Client: The target is galactoside O-acetyltransferase from Flavobacteriales, possibly just one domain of it: MIYDFFEKISRMKQLFLLKRHPNVYFEDLKLGVGNRFILDKDLKKLSIGPAADFRNYTSILISKNATLEIGSHFFMNNFCSINCLEYISIGNNTLFGENVKLYDHNHLYETSPTMKVYPSLFSKAPIKIGSNCWLGSNVTVLKGVTIGDNCIIGAGCTIYKDVPPNTQVINKQDLLFRDFK

My starting design is a 72-residue minibinder: EAERYRAQAAQLFADLDEVAEAAEQGYDEDTLRRMDLVFDEMNQLGLDLYQTAVNTGSPELMRVFAAITRSL

Co-folded model of the target and the binder:
Amino acid sequence: MIYDFFEKISRMKQLFLLKRHPNVYFEDLKLGVGNRFILDKDLKKLSIGPAADFRNYTSILISKNATLEIGSHFFMNNFCSINCLEYISIGNNTLFGENVKLYDHNHLYETSPTMKVYPSLFSKAPIKIGSNCWLGSNVTVLKGVTIGDNCIIGAGCTIYKDVPPNTQVINKQDLLFRDFK
Amino acid sequence: EAERYRAQAAQLFADLDEVAEAAEQGYDEDTLRRMDLVFDEMNQLGLDLYQTAVNTGSPELMRVFAAITRSL
């Protein structure tokens, strides 16, 4: 009851910030609760085509000089995350299951003489996802990947190379069953 | 009491409209600070109304709270 009130206030604040950002363009956006927009004031562009539907607890981060373009009738289910440091595009009528992740970047690191990660330095390459795609739950798309139109990406896949159009990617597993004795 | 809470909510929505209009003139830190204050006051109003409705067992105040929540 009272927590629903606070969540709705937070959603209203997020929509207010979106409407006031000078490089953000959207119309007819349906937005659930618990969503976060982490938008650099100097982002290059965020565009969201009409009839987009973001369910609950999604996160969109867009860095300085980065571009995120989303077509019409895009749907993303709960807990999806789009972290855009350079360029991500998503076509029309594309659907994300729950907890889909897009990362157009990776931290820089060294392996010699010992492993070291540089938290503020990134390698970046664009992600492009076509129209009429269905990305299953828990799919991760890594930097530099192009997914063509009319694709189905099986749940749990990590996509690290291009997917041609009209393609289904299957997450093949080999289960081991052990009885409780 | 119900009318007072409704009037306070209406004033806060009007304040938000005023901040929104100022933001179209410039996207600056003062406008963002004013926006934060309005949203903080909305949260405080909701908490006050909810606690008062529960403490007094008032169905009317709870209906006001539900109506404001639904309008968000």
């Amino acid at each position: 009851m009272i927590y629903d009130f606070f969540e709705k206030i937070s959603r209203m604040k997020q929509l207010f910030l979106l409407k006031r950002h000078p490089n953000v363009y959207f119309e007819d956006l349906k937005l659930g609760v618990g969503n976060r927009f982490i938008l650099d004031k100097d982002l290059k562009k965020l565009s969201i085509g009409p009839a987009a539907d973001f369910r609950n607890y999604t996160s969109i981060l867009i860095s300085k000089n980065a571009t995120l373009e989303i077509g019409s009738h895009f749907f993303m289910n709960n807990f999806c995350s789009i972290n855009c440091l350079e360029y991500i595009s998503i076509g029309n009528n594309t659907l994300f299951g729950e907890n889909v992740k897009l990362y157009d970047h990776n931290h820089l690191y060294e392996t010699s003489p010992t492993m070291k990660v540089y938290p503020s330095l990134f390698s970046k390459a664009p992600i492009k996802i076509g129209s009429n795609c269905w990305l299953g739950s828990n799919v991760t798309v890594l930097k530099g990947v192009t997914i063509g139109d009319n694709c189905i990406i099986g749940a749990g896949c990590t996509i690290y190379k291009d997917v041609p159009p009209n393609t289904q990617v299957i997450n093949k597993q080999d289960l081991l069953f052990r009885d409780f004795k | 009491e119900a009318e007072r809470y409704r009037a306070q909510a209406a004033q806060l929505f009007a304040d938000l409209d005023e901040v929104a209009e100022a933001a179209e003139q410039g996207y600056d830190e003062d406008t963002l600070r004013r926006m934060d204050l309005v949203f903080d006051e909305m949260n405080q109003l909701g908490l006050d109304l909810y606690q008062t409705a529960v403490n007094t067992g008032s169905p009317e105040l709870m209906r006001v709270f539900a109506a404001i929540t639904r309008s968000l």

Where does it sit?

Consultant: Its three helices lie against the target's mostly helical N-terminal stretch. There the target offers nonpolar I2, F5, F6, I9, M12, F16 and L17, along with basic K8, K13 and R20, and with M1 and H21 in loops at either end. All structures and binding effects here are computed rather than measured, so they may be mistaken. Each variant is compared with the parent, the best design so far.

Client: The binder's M35, in helix 2, rests on the target's F16 and L17. True or false: M35->R would favor binding.

Consultant: False; it is predicted to disfavor binding strongly. The variant has no reliable placement on the target, so its contacts cannot be read. Putting a charge against two nonpolar side chains is probably costly. The parent stays.

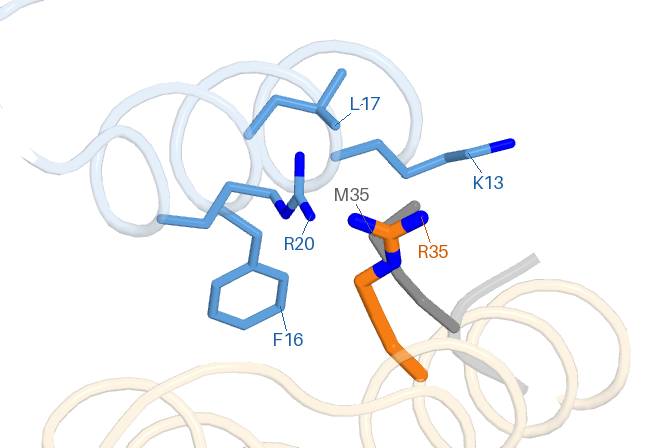
M35->R near the target's K13, F16, L17 and R20, with the old side chain gray, the new one orange and target residues blue. Only one of the repeated predictions is pictured each time, with dashes for its possible hydrogen bonds; the discussion ignores those that don't recur across predictions.

Client: The binder's E24, in helix 1, has no consistent target contact. Is E24->D expected to enhance or reduce affinity?

Consultant: It is expected to enhance it. D24 forms a salt bridge with the target's R20. The charge is the same, so the shorter, less flexible side chain presumably holds it in a better place. This variant becomes the parent.

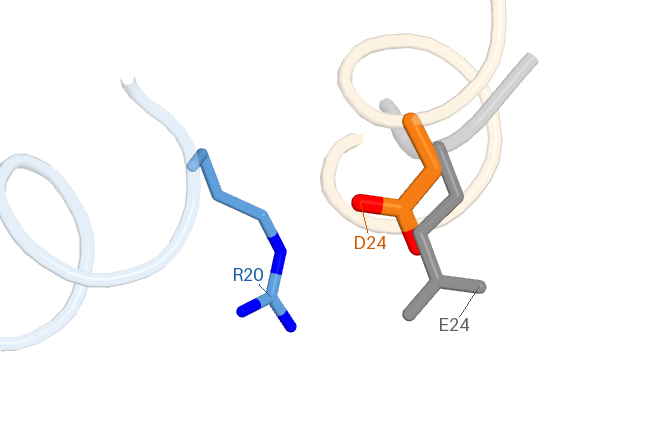
E24->D beside the target's R20.

Client: In this parent, the binder's M35 touches the target's K13, F16 and L17. Which direction does binding move with M35->R here?

Consultant: Sharply downward, by prediction. Again the model finds no convincing way to dock the variant. The added salt bridge apparently cannot make up for an arginine at this greasy patch, so M35 remains.

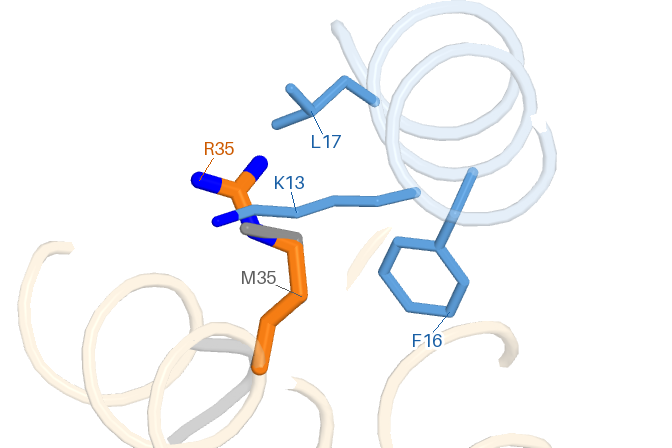
M35->R, with the variant laid onto the earlier design's pose, near the target's K13, F16 and L17.

Client: The binder's T69, in helix 3, leans on the target's F5 and makes a backbone hydrogen bond to its K8. Characterise the outcome of T69->V.

Consultant: Predicted binding is essentially unchanged. V69 lies against both F5 and K8, without the hydrogen bond. Valine has nearly threonine's shape, which may be what counts here. The parent keeps T69.

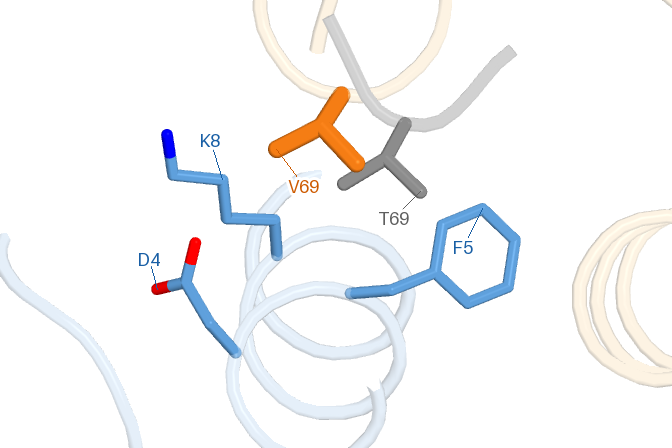
T69->V with the target's D4, F5 and K8.

Client: Next door, the binder's R70 only grazes the target's K8. True or false: R70->D would favor binding.

Consultant: False; predicted binding weakens, and the mutation is dropped. D70 still just grazes K8, with no salt bridge. Far away, the binder's V19 loses the target's F16, and its Y27 loses H21 and P22. The binder may be shifting, but the local contacts do not explain why.

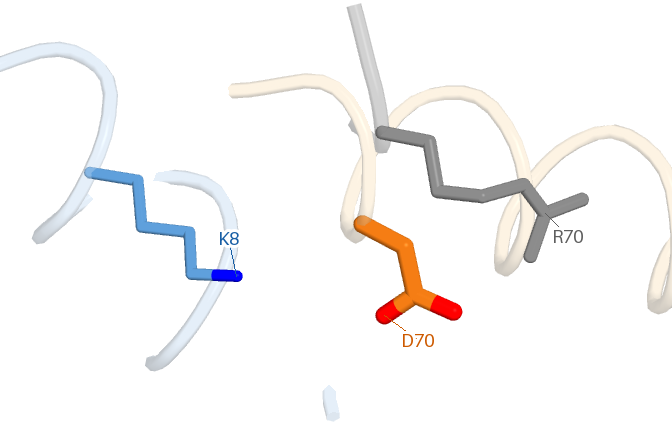
R70->D near the target's K8.

Client: The binder's F65, also in helix 3, covers the target's M1, I2 and F5. Should F65->M enhance or reduce affinity?

Consultant: It is expected to reduce it. M65 reaches the same three residues, but the binder's Y50 loses the target's M1. New contacts from the binder's L16 to M12 and from its T69 to D4 do not compensate. A broad, rigid ring probably fills this spot better than a flexible chain, so F65 stays.

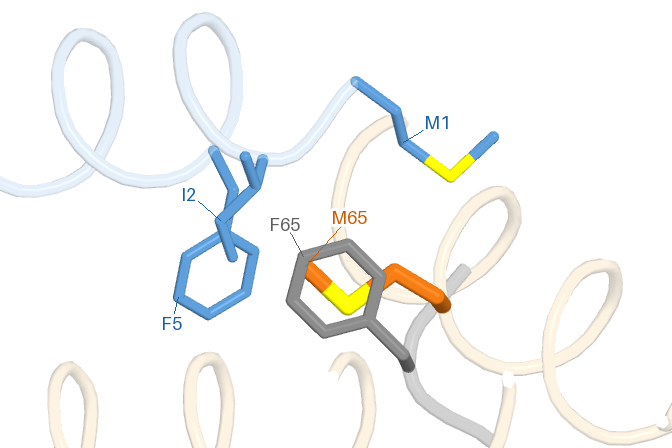
F65->M against the target's M1, I2 and F5.

Client: The binder's F39, in helix 2, sits among the target's M12, K13 and F16. Which way does binding move with F39->D?

Consultant: Steeply downward in the prediction, even though D39 makes a salt bridge with K13. It gives up M12 and F16, and contacts around helix 1 rearrange, with the binder's L16 and A20 leaving the target's F16. One ion pair seems a poor trade for an aromatic ring in the middle of the interface. The parent stands.

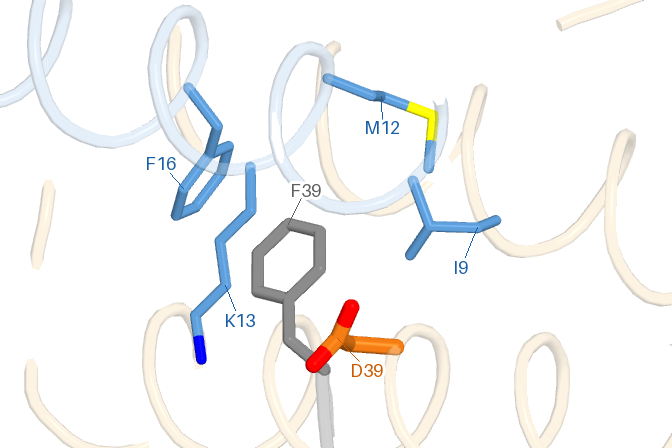
F39->D among the target's I9, M12, K13 and F16.

Client: Back to the binder's F65, on the target's M1, I2 and F5. How would you characterise F65->E?

Consultant: Severely impaired binding is predicted, and the parent is retained. E65 hardly reaches those three residues, while the binder's L47 loses the target's F6 and its Y50 loses M1. Methionine at least keeps the patch covered; a carboxylate prefers water, which likely explains the larger penalty.

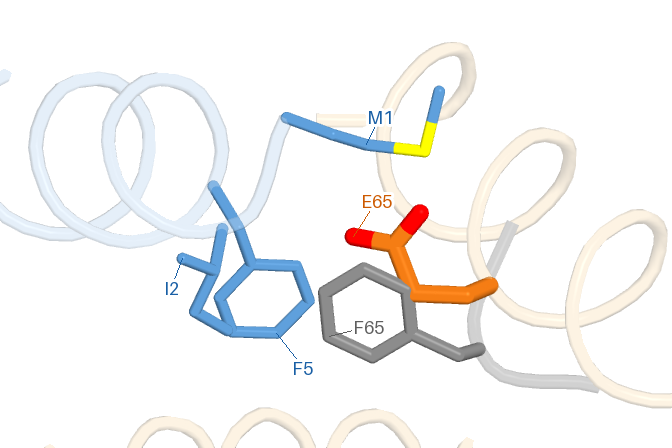
F65->E by the target's M1, I2 and F5.

Client: The binder's L32, early in helix 2, just brushes the target's L17. True or false: L32->F would favor binding.

Consultant: False; it is predicted to disfavor binding. F32 settles against the target's R20, while the binder's V19 loses F16. The bulkier ring may nudge its neighbors out of place, so a new contact need not be a net gain. L32 is kept.

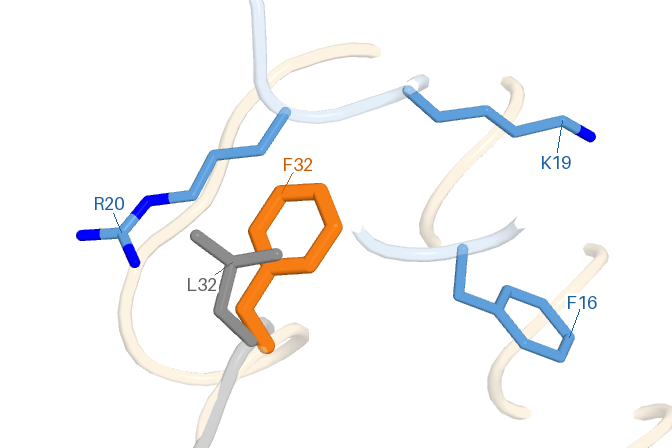
L32->F, with the old binder laid onto the new pose, near the target's F16, K19 and R20.

Client: The binder's A20, in helix 1, lies against the target's F16. Is A20->E expected to enhance or reduce affinity?

Consultant: A reduction is expected, so alanine stays. E20 still touches F16, and the binder's F39 gains the target's I9, but its A23 loses R20 and its Y27 loses H21 and P22. A longer, charged side chain probably keeps this end of the binder from sitting close.

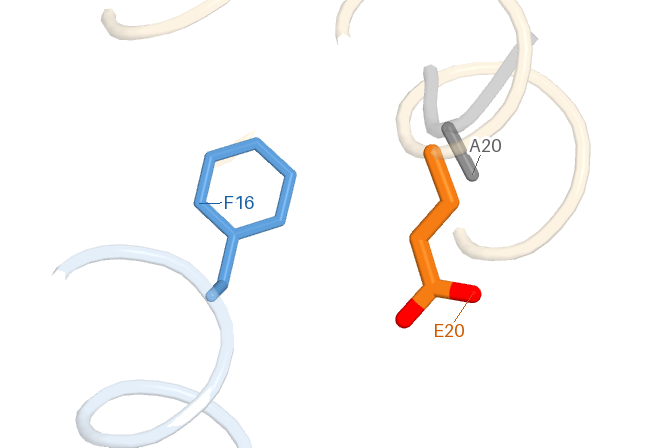
A20->E, with the old binder laid onto the new pose, beside the target's F16.

Client: Where does binding go with M35->E, replacing the binder's methionine on the target's K13, F16 and L17?

Consultant: Downward, the model says. E35 keeps F16 and forms a salt bridge with the target's R20, but the binder's D24 loses its own bridge to that arginine, and Y27 comes off H21 and P22. The two acids may compete for one partner. With either charge faring poorly, the position appears to need a nonpolar side chain, and M35 stays.

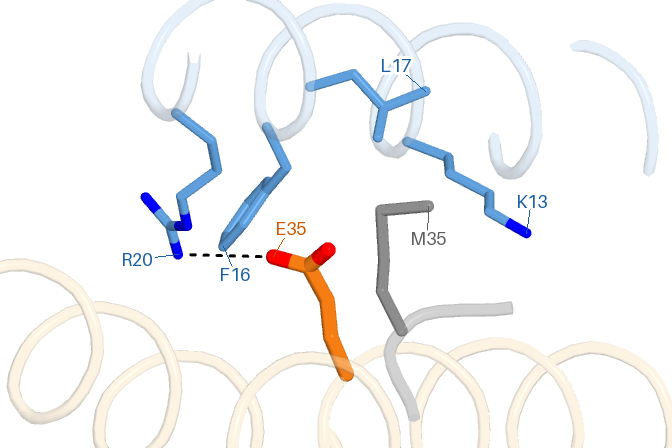
M35->E with the target's K13, F16, L17 and R20.

Client: The binder's Y27, in the loop after helix 1, spans the target's R20, H21 and P22. Characterise the outcome of Y27->D.

Consultant: Predicted binding is impaired. D27 makes no lasting contact, and the salt bridge from the binder's D24 to R20 disappears. The binder's L32 picks up R20 and its F39 picks up I9, but that is not enough. Aspartate is probably too short to replace a ring lying across this edge, so Y27 is retained.

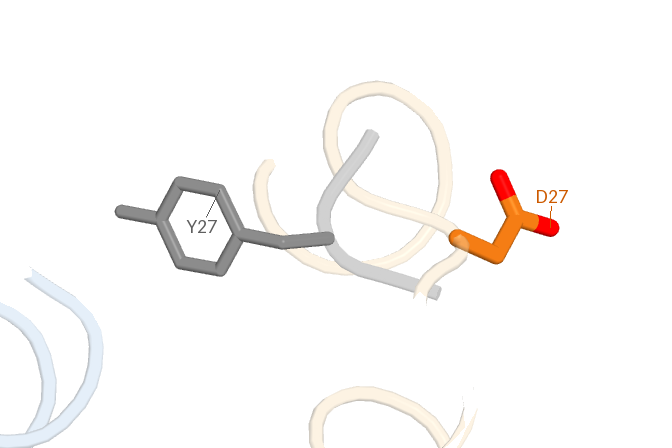
Y27->D, with the old binder laid onto the new pose and no target residue close enough to draw.

Client: Take the binder's R70 again, in glancing contact with the target's K8. True or false: R70->Q would favor binding.

Consultant: False; predicted binding is about the same, and the parent stays. Q70 also skims K8, and the binder's M62 loses the target's M1. The positive charge thus seems dispensable. Aspartate's penalty may instead come from its negative charge or its poorer fit in a helix.

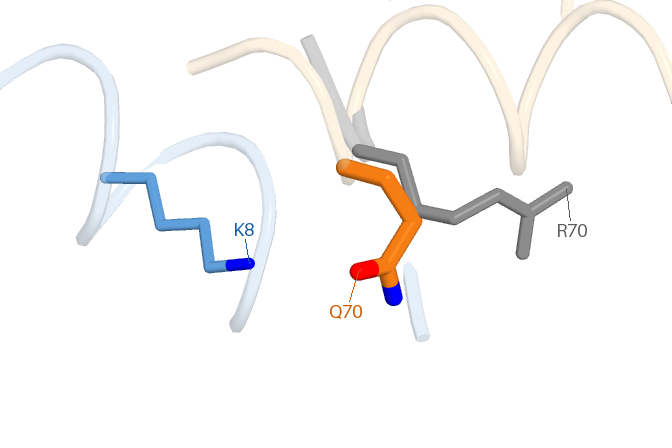
R70->Q near the target's K8.

Client: The binder's Q8, in helix 1, has no stable contact with the target. Would Q8->S enhance or reduce affinity?

Consultant: It is expected to enhance it, and this variant becomes the parent. S8 makes no stable contact either, although the binder's distant Y27 now reaches the target's K41. Any effect is presumably indirect, and the contacts do not reveal how it arises.

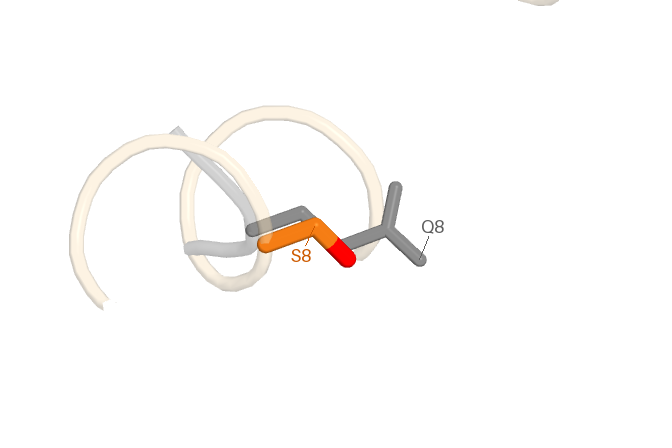
Q8->S, with no target residue close enough to draw.

Client: With S8 in place, the binder's M35 rests on the target's F16 and L17. Which direction does M35->R take binding in this parent?

Consultant: Far downward, as predicted in the earlier parents. This time R35 is modelled against F16 and L17, while the binder's F13 loses the target's M12 and its Y27 loses K41. Touching the same residues likely does not offset burying a charge, especially near the target's positive K13 and R20. M35 stays.

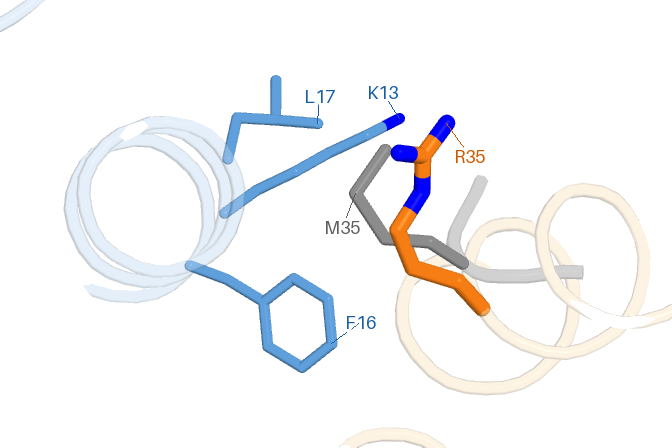
M35->R against the target's K13, F16 and L17.

Client: The binder's G26, in the loop beside Y27, has no regular target contact. Characterise the outcome of G26->D.

Consultant: Improved binding is predicted, making this the new parent. D26 has no regular contact itself, but the binder's A20 now touches the target's R20. Aspartate might steady the loop or suit the target's positive charge nearby, though the contacts establish neither.

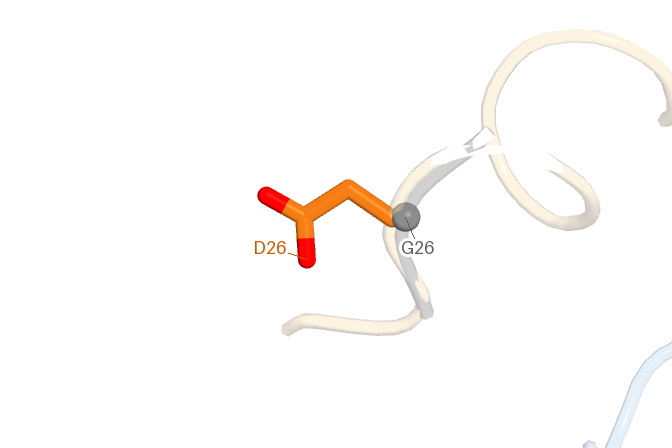
G26->D, with no target residue near enough to be shown.

Client: The binder's P59, at the start of helix 3, makes no persistent contact with the target. True or false: P59->A would favor binding.

Consultant: False; binding is predicted to be unaffected. A59 also stays clear of the target, and both residues can suit a helix's first turn, which may explain the tolerance. The parent keeps P59.

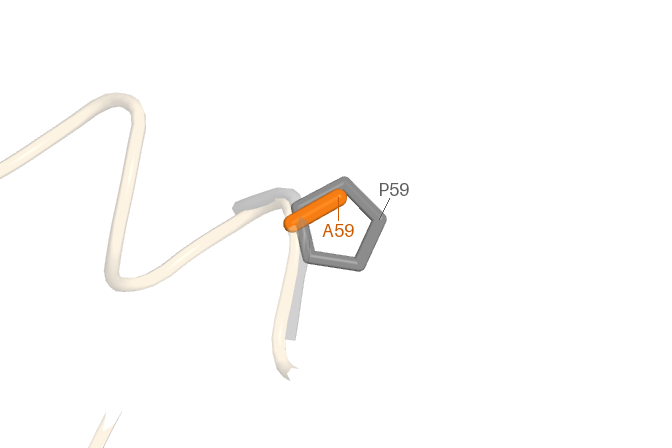
P59->A, with no target residue within drawing range.

Client: The binder's L47, in helix 2, meets the target's F6. Is L47->I expected to enhance or reduce affinity?

Consultant: Neither is expected, so L47 remains. I47 meets F6 too, and the patch apparently accepts either branching pattern in a nonpolar side chain of this size.

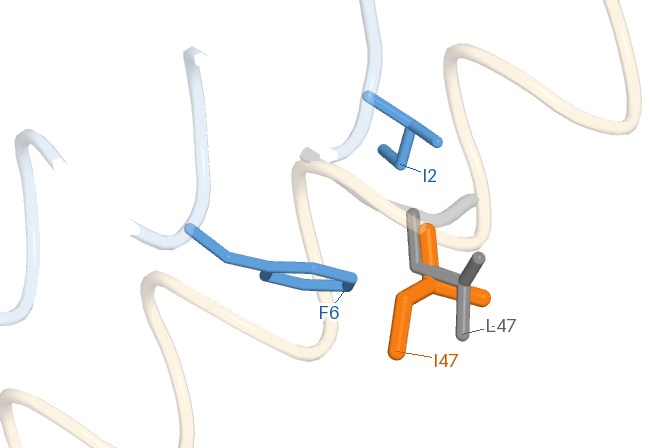
L47->I with the target's I2 and F6.

Client: Which design comes out best overall?

Consultant: The one carrying E24->D, Q8->S and G26->D. It is predicted to bind far better than the starting design, with a confidently modelled interface. Its sequence is: EAERYRASAAQLFADLDEVAEAADQDYDEDTLRRMDLVFDEMNQLGLDLYQTAVNTGSPELMRVFAAITRSL

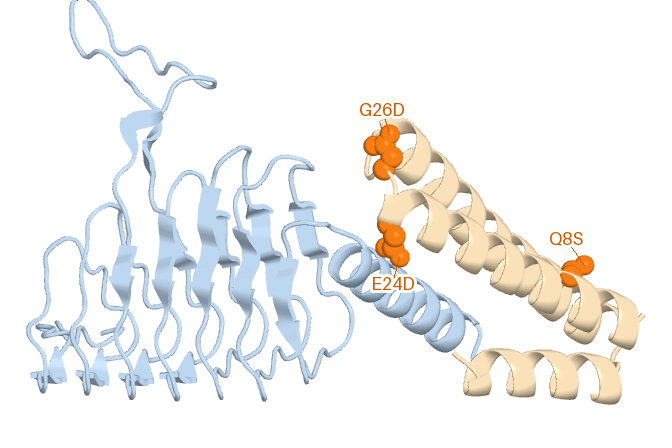
The whole final complex, with the target pale blue, the binder pale orange and side chains that differ from the start as orange spheres.

Client: So what does this target want from a binder?

Consultant: The predictions favor a continuous nonpolar face along its N-terminal helix. That means aromatic rings at binder positions 65, over the target's M1, I2 and F5, and 39, over M12, K13 and F16. It also means methionine at 35 against F16 and L17, a small alanine at 20 against F16, and tyrosine at 27 across R20, H21, P22 and K41. The binder's M42, N43, Y50 and L72 add to the modelled interface, though no variant tests them.

Acids are favored at the rim, where the binder's D24 pairs with the target's R20 and its untested D36 pairs with K13. Binder S8 and D26 seem to help indirectly, while positions 47, 59 and 69 tolerate the modest swaps tried.

The predictions argue against extra bulk at binder position 32, aspartate at 70, and even methionine in place of the ring at 65. Above all, they disfavor charges at 20, 27, 35, 39 and 65, even when the trade yields a new salt bridge.